Mutating a nanobody against the head completion protein

The starting design is a nanobody (VHH) of 122 residues, modelled against a largely helical surface of its target, the head completion protein.

Target sequence: MTRQEELAAARAALHDLMTGKRVATVQKDGRRVEFTATSVSDLKKYIAELEVQTGMTQRRRGPAGFYV

Starting nanobody: QVQLVESGGGLVQPGGSLRLSCAASGRLFFSSPGRVMAWFRQAPGQGLEAVATIYAGDGATYYADSVKGRFTISRDNSKNTLYLQMNSLRAEDTAVYYCAADRDPDTLEFYWGQGTLVTVSS

Predicted complex (target, then binder):
């Protein structure tokens, strides 16, 4: 399973939880992982990591003296 | 602070169409990893449910099964506005619709609008 396929599945799972489903399941590293309303923050972090890994978003340093 | 203002709700007959708008003001980071905007709805006596989601990075969209093929989420970055086009409306679509914008990429917290009422009644 490619990182892009993992991203699509993770995004679909987040949407399922947001529509009121109690459990959303994704395949991650060959394992079935379940997310619920109480673990939705973990799923969102996973999505953000996959977006960075697939090059969809770029992290940039902010102006001198701080990072964004 | 971010402010979201919904508009476009109203009374419509079954089979009709409405377009909701959400004007955003303040600092939204539409290109940050994992950031989303969404439309939620709350029918009487029900919890909030997301009906449509759009990801800031590539514009990927997702829909609740109950609205697929009928609703379309889109955005206009030049106007800082999110839209929900609702076609083929049904009585069960009656709800208060809320615009939501991602507050923090590491948590599932949102800025919320005040909501706009959509009533679908024959």
């Amino acid at each position: 399973m490619t990182r892009q396929e993992e991203l699509a599945a993770a995004r679909a799972a987040l949407h399922d939880l947001m529509t009121g489903k109690r459990v959303a399941t994704v395949q991650k590293d060959g394992r079935r992982v379940e997310f619920t309303a109480t673990s939705v923050s973990d799923l969102k972090k996973y999505i953000a990591e996959l977006e960075v890994q697939t090059g969809m978003t770029q992290r940039r340093r902010g102006p001198a003296g701080f990072y964004v | 602070q971010v402010q979201l203002v919904e508009s476009g709700g109203g009374l419509v007959q079954p089979g009709g169409s409405l377009r909701l708008s959400c004007a955003a003001s303040g600092r939204l980071f539409f290109s940050s990893p994992g950031r989303v905007m969404a439309w939620f709805r709350q029918a009487p006596g029900q919890g909030l449910e997301a009906v449509a989601t759009i990801y800031a990075g590539d514009g990927a969209t997702y829909y609740a099964d109950s609205v697929k093929g009928r609703f379309t989420i889109s955005r206009d970055n030049s106007k800082n506005t999110l839209y929900l086009q609702m076609n083929s409306l049904r009585a069960e679509d009656t709800a208060v619709y809320y615009c939501a914008a991602d507050r923090d990429p590491d948590t599932l917290e949102f800025y919320w609008g005040q909501g706009t009422l959509v009533t679908v009644s024959s």

All structures and binding outcomes described here are computed, and none is measured. Residues are numbered sequentially along each chain, not by an antibody convention.

The nanobody uses all three binding loops (CDRs) and part of its framework. In CDR1, Pro33 rests against target Ala48 and Thr57, and the Gly34 backbone hydrogen-bonds to target Glu51. In CDR2, Tyr55, Asp58 and Tyr62 gather around target Arg11, while Thr53 hydrogen-bonds to target His15. CDR3 holds target Lys44 through a salt bridge from Asp102 and backbone hydrogen bonds from Asp104 and Thr107. Target Met18 meets a nonpolar patch formed by framework Phe40 and Ala50 together with CDR3 Phe110. This design is the first running best, and each candidate is made from, and compared with, the running best at that point.

1. Tyr55Glu, in CDR2, scores below the running best and is dropped. The tyrosine lies against target Arg11 and Leu14, whereas the glutamate version cannot be placed reliably on the target. An acid might seem a natural partner for arginine, but arginine also has a nonpolar stem, and leucine offers a charge nothing. The likely cost is the loss of a broad ring that covers both.

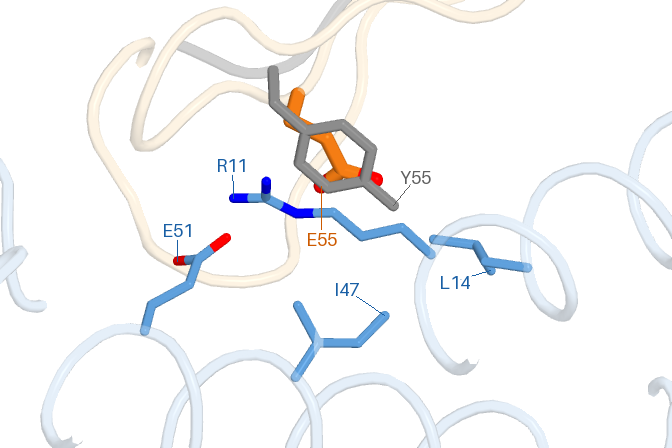
Tyr55Glu is shown with the old side chain in gray, the new one in orange, and target Arg11, Leu14, Ile47 and Glu51 in blue. Each close-up shows one of several predicted models, with close polar atoms joined by dashes; a bond that most other predictions lack is treated as absent in the text.

2. The CDR1 mutation Gly34Asp also scores below the running best. The glycine backbone hydrogen-bonds to target Glu51, and the mutant has no dependable pose. Aspartate may bring a negative charge too near that glutamate, or it may disfavor a backbone shape that glycine adopts easily. Gly34 stays.

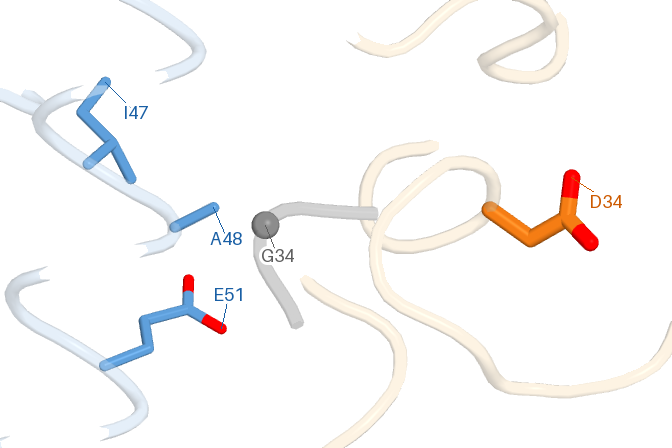
Gly34Asp is overlaid on the earlier design's pose, beside target Ile47, Ala48 and Glu51.

3. With Asp102Asn in CDR3, the candidate scores far below the running best and is discarded. Asp102 forms a salt bridge with target Lys44, and with asparagine the nanobody's placement becomes uncertain. This is an informative substitution, because asparagine keeps nearly the same size and shape while removing the charge. The result suggests that the negative charge itself matters here.

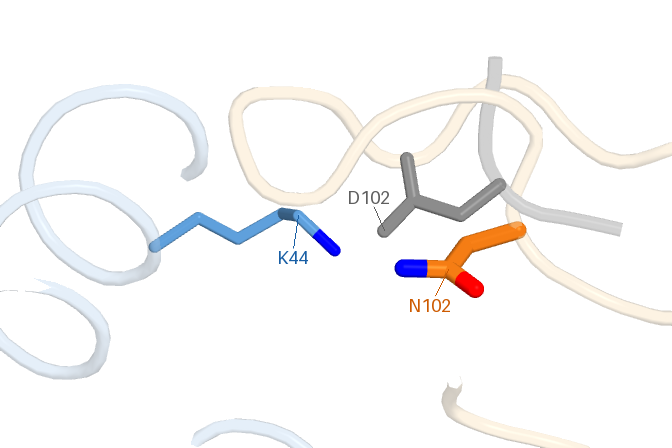
Asp102Asn is shown with target Lys44.

4. Ser31Met, in CDR1, scores about level with the running best and is not adopted. The serine only grazes target Thr57, and the methionine finds no consistent partner. A larger nonpolar side chain generally helps when it has a surface to cover, and this position at the rim seems to offer none.

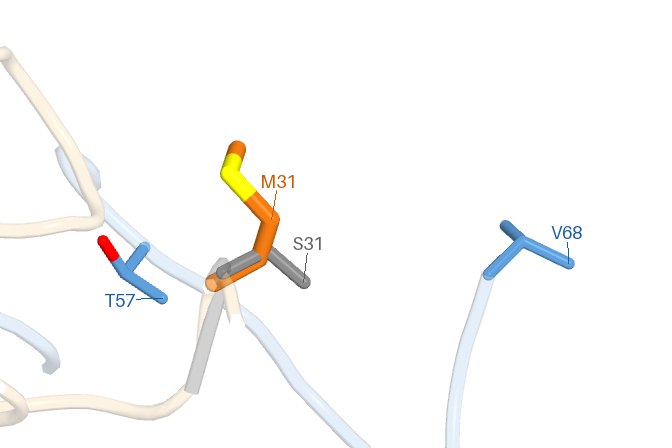
Ser31Met is shown with target Thr57 and Val68.

5. This candidate combines Tyr62Gln in CDR2 with Asp102Gln and Asp106Glu in CDR3, and it scores far below the running best. Before mutation, Tyr62 lies across target Arg11, Ala12 and His15, Asp102 pairs with target Lys44, and Asp106 brushes target Ser41 and Lys45. The new complex is too uncertain for its contacts to be read. Losing the charge at 102 could be enough, given candidate 3, but the effects are not separated here. None of the mutations is kept.

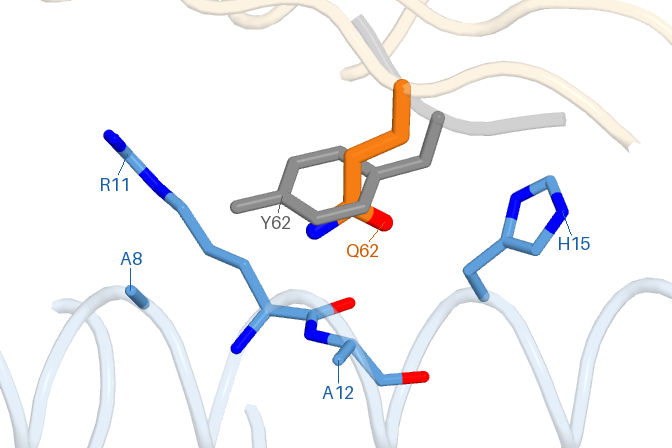
Tyr62Gln is shown with target Ala8, Arg11, Ala12 and His15.

6. Ser32Asp in CDR1 makes no appreciable difference, so the running best stands. Serine has a marginal contact with target Glu51, and aspartate has equally marginal ones with target Glu51 and Arg60. No salt bridge appears. An opposite charge nearby is apparently of little use unless the groups settle into a pair.

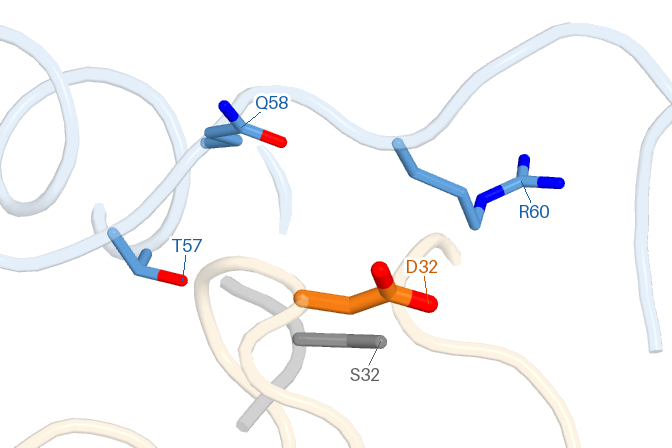
Ser32Asp is shown with target Thr57, Gln58 and Arg60.

7. Tyr62Asp, in CDR2, scores on a par with the running best and is not carried forward. Where tyrosine spans target Arg11, Ala12 and His15, aspartate reaches only His15. The ring therefore seems to contribute less than its footprint suggests. This also makes position 62 a less likely cause of the drop in candidate 5, although the replacement there is different.

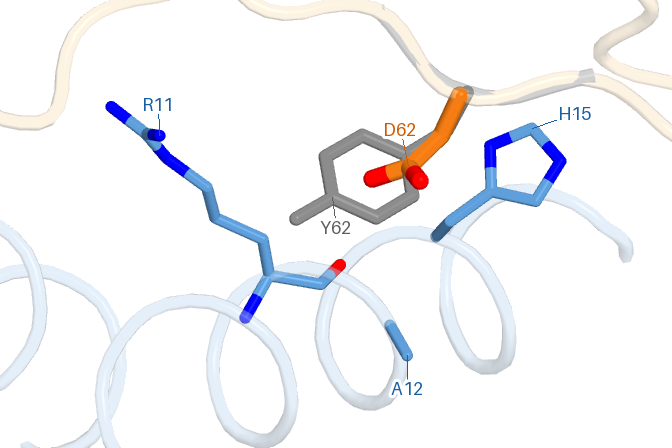
Tyr62Asp is shown with target Arg11, Ala12 and His15, with the old binder overlaid on the new pose.

8. The CDR3 mutation Leu108Gly scores about the same as the running best. Leucine sits against target Val40, while glycine only skims target Lys44. The backbone hydrogen bonds from nanobody Asp104 and Thr107 to that lysine also disappear. The contacts do not explain why these losses cost so little. Leu108 is retained.

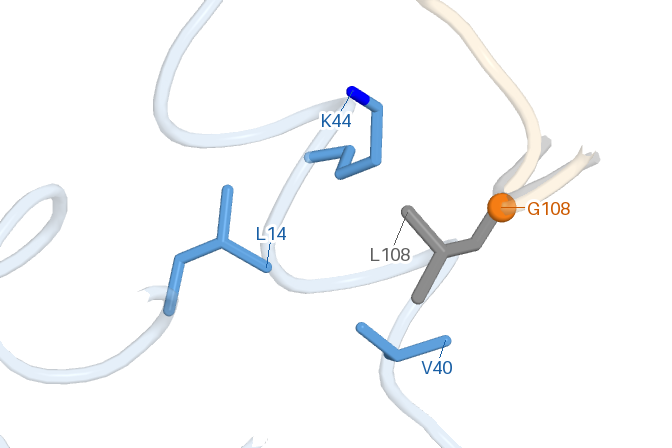
Leu108Gly is shown with target Leu14, Val40 and Lys44.

9. Together, Gly34Tyr in CDR1 and Thr53His and Tyr62Gln in CDR2 score below the running best and are set aside. The original residues supply a backbone hydrogen bond to target Glu51, a hydrogen bond to target His15, and a ring laid along the helix carrying His15. No trustworthy pose emerges for the mutant. Bulky rings at 34 and 53 could crowd the close approach that hydrogen bonds require, but no single mutation can be blamed.

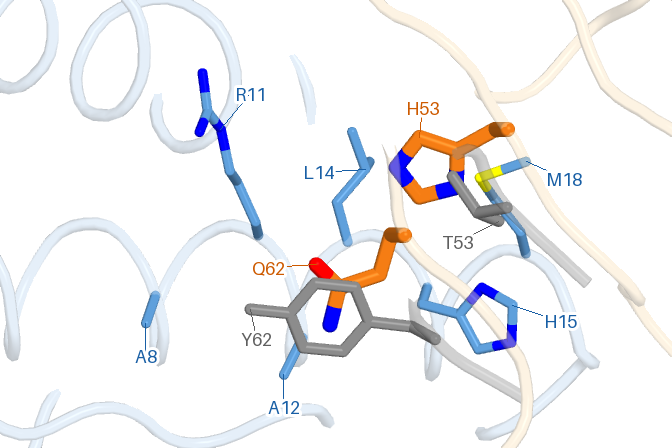
Tyr62Gln and Thr53His are shown with target Ala8, Arg11, Ala12, Leu14, His15 and Met18.

10. A candidate carrying Asp58Gln and Tyr62Met in CDR2, plus Asp104Gln in CDR3, scores below the running best and is not kept. Asp58 forms a salt bridge with target Arg11 and touches target Met56, Tyr62 also meets Arg11, and the Asp104 backbone bonds to target Lys44. The mutant's position on the target is unresolved. Neutralizing Asp58 is a plausible cause, since a backbone bond can in principle survive a change of side chain, but that mutation is not tested alone.

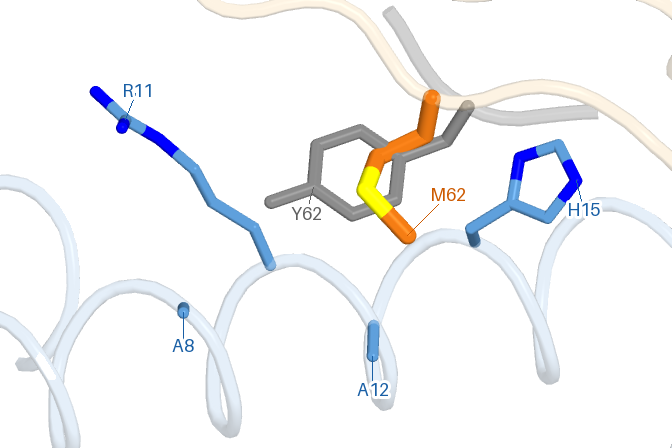
Tyr62Met is shown with target Ala8, Arg11, Ala12 and His15.

11. Asp58Arg and Tyr62Ala in CDR2, with Asp102Leu in CDR3, put the candidate far below the running best. The acid facing target Arg11 becomes a like charge, the ring beside it is removed, and the acid facing target Lys44 becomes nonpolar. No reliable complex is predicted. The result fits a need for acids opposite these basic residues, though each mutation's share is unknown. The starting design remains the running best.

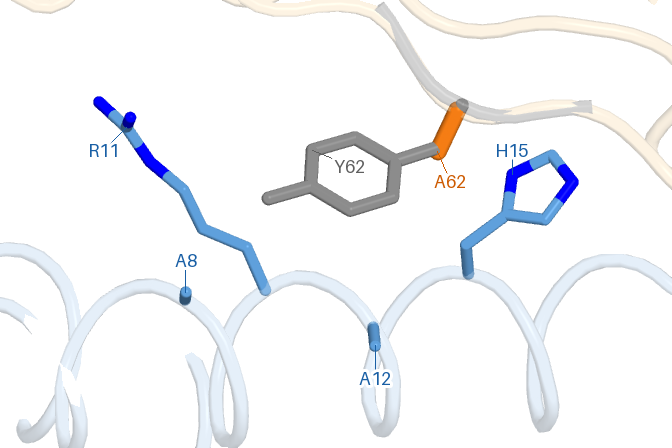
Tyr62Ala is overlaid on the earlier design's pose, beside target Ala8, Arg11, Ala12 and His15.

12. Ser32Glu in CDR1, Ala56Gly in CDR2 and Pro105Val in CDR3 together score far above the running best. The mutated residues themselves touch little. Position 32 trades a faint contact with target Glu51 for one with Arg60, position 56 has no consistent partner before or after, and position 105 goes from grazing target Lys44 to grazing Ala48 as well. Elsewhere, nanobody Leu108 gains contact with target Leu14 and Met18, and Asp106 settles against target Lys45. Meanwhile, nanobody Pro33 leaves Ala48, and Gly34 loses its bond to Glu51. Adding glycine and removing proline both free the backbone, so the loops may be reseating, but no individual mutation can be credited. All three carry forward in the new running best.

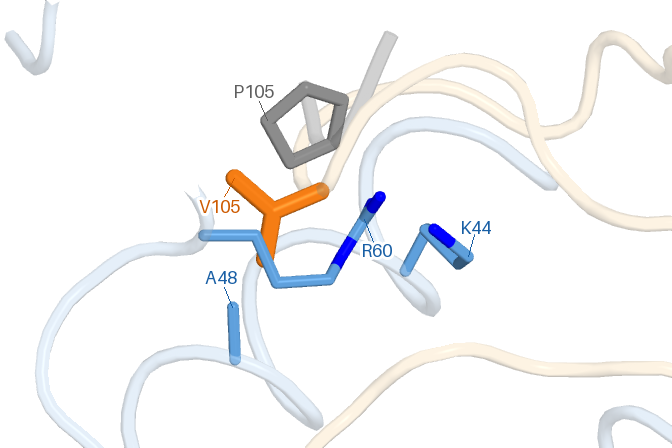
Pro105Val is shown with target Lys44, Ala48 and Arg60.

13. Leu108Ile, in CDR3, scores below the new running best and is dropped. Leucine now reaches target Leu14, Met18, Val40 and Lys44, whereas isoleucine keeps only Val40 and Lys44. Isoleucine branches closer to the backbone, which probably leaves it poorly shaped to reach Leu14 and Met18. Glycine's neutral result in candidate 8 is compatible with this, because the leucine in the starting design does not have those contacts to lose.

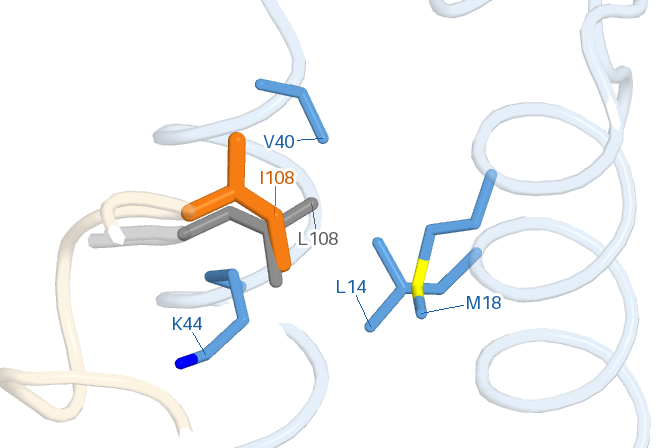
Leu108Ile is shown with target Leu14, Met18, Val40 and Lys44.

14. Val105Pro restores the original CDR3 residue and scores roughly even with the running best. Valine lightly touches target Lys44 and Ala48, proline only Lys44, and framework Glu49 picks up a contact with target Thr19. The reversion shows that valine is not needed to maintain the gain of candidate 12, which points to Ser32Glu, Ala56Gly or both. The running best keeps Val105.

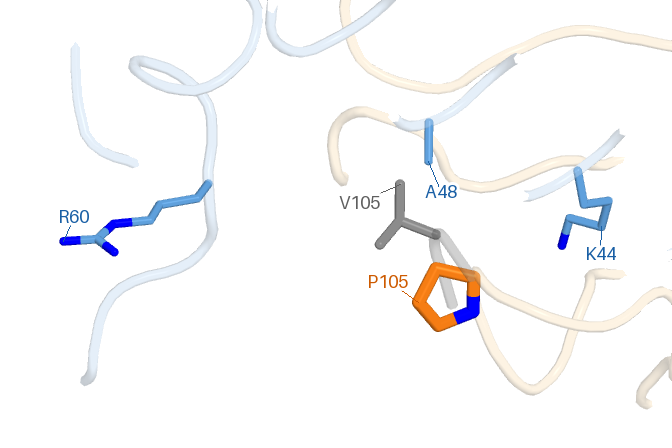
Val105Pro is shown with target Lys44, Ala48 and Arg60.

15. With Tyr55Ala in CDR2, the candidate scores far below the running best and is discarded. The tyrosine rests against target Arg11 in this background, and trimming it to a methyl group leaves no convincing pose. Since both a charged replacement and a small neutral one lose ground, the large aromatic side chain itself appears to be what counts.

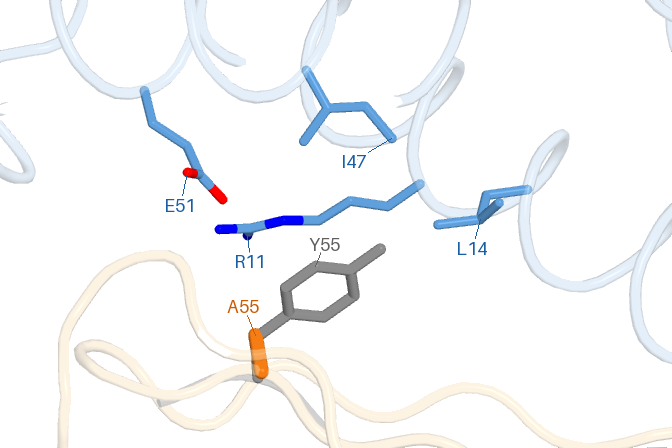
Tyr55Ala is shown with target Arg11, Leu14, Ile47 and Glu51.

16. Met37Ile, in CDR1, scores above the running best and replaces it. Neither side chain has a consistent contact with the target, but other CDR1 residues gain some. Arg27 meets target Tyr67, Leu28 meets target Ala64, and the Gly34 backbone hydrogen-bonds to target Arg59. The effect is probably indirect: a stiffer, branched side chain at the base of CDR1 may position it to engage the target's C-terminal loop.

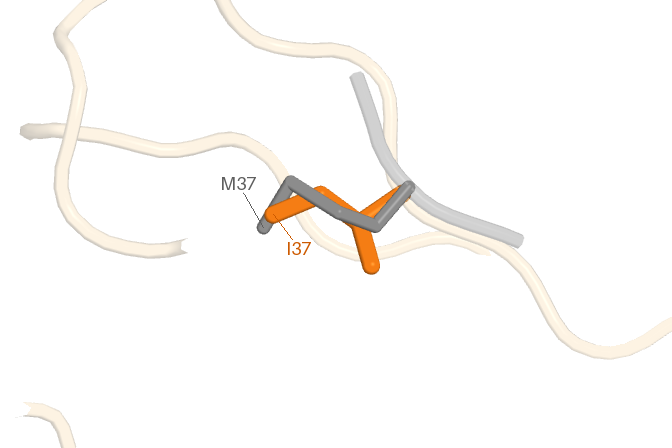
Met37Ile is shown alone, as no target residue is near enough to be drawn.

Candidate 16 is the best design overall. It carries Ser32Glu, Met37Ile, Ala56Gly and Pro105Val, scores far above the starting design, and has a confidently predicted interface.

Final nanobody: QVQLVESGGGLVQPGGSLRLSCAASGRLFFSEPGRVIAWFRQAPGQGLEAVATIYGGDGATYYADSVKGRFTISRDNSKNTLYLQMNSLRAEDTAVYYCAADRDVDTLEFYWGQGTLVTVSS

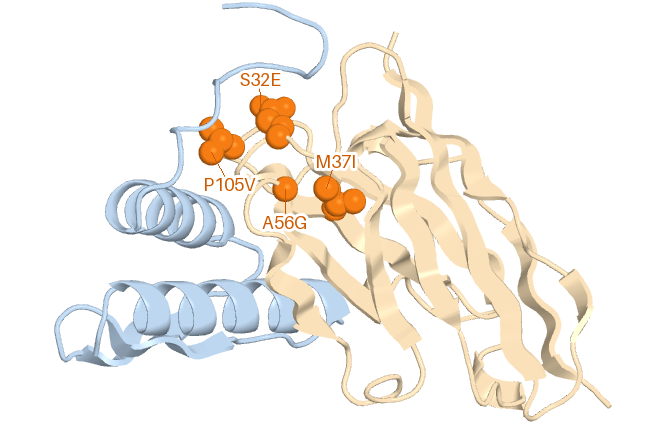
The whole final complex is shown with the target in pale blue, the nanobody in pale orange, and the side chains that differ from the start as orange spheres.

Against this target, the predictions favor acids opposite its basic residues. The clearest case is nanobody Asp102, which pairs with target Lys44 and Arg59 in the final model. Asp58 pairs with target Arg11 and Asp106 with target Arg61, although neither acid is mutated alone. The predictions also favor a large aromatic side chain at nanobody position 55, against Arg11, whereas the ring at 62 can give way to aspartate.

The nonpolar center of the modelled interface is target Met18, surrounded by nanobody Val36, Phe40, Ala50, Leu108 and Phe110. Once position 108 reaches target Leu14 and Met18, leucine is preferred to isoleucine. Nearby, the small polar Thr53 hydrogen-bonds to target His15, while CDR1 and CDR3 engage the target's C-terminal loop. Nanobody positions with little direct contact matter too, with isoleucine favored at 37, and Glu32 and Gly56 favored as a pair whose separate contributions are unknown.

For stronger predicted binding, avoid neutralizing Asp102, removing the ring at 55 or putting aspartate at 34. Bulky residues at 34 and 53 and loss of the acid at 58 also warrant caution, though the evidence against them comes only from combined mutations.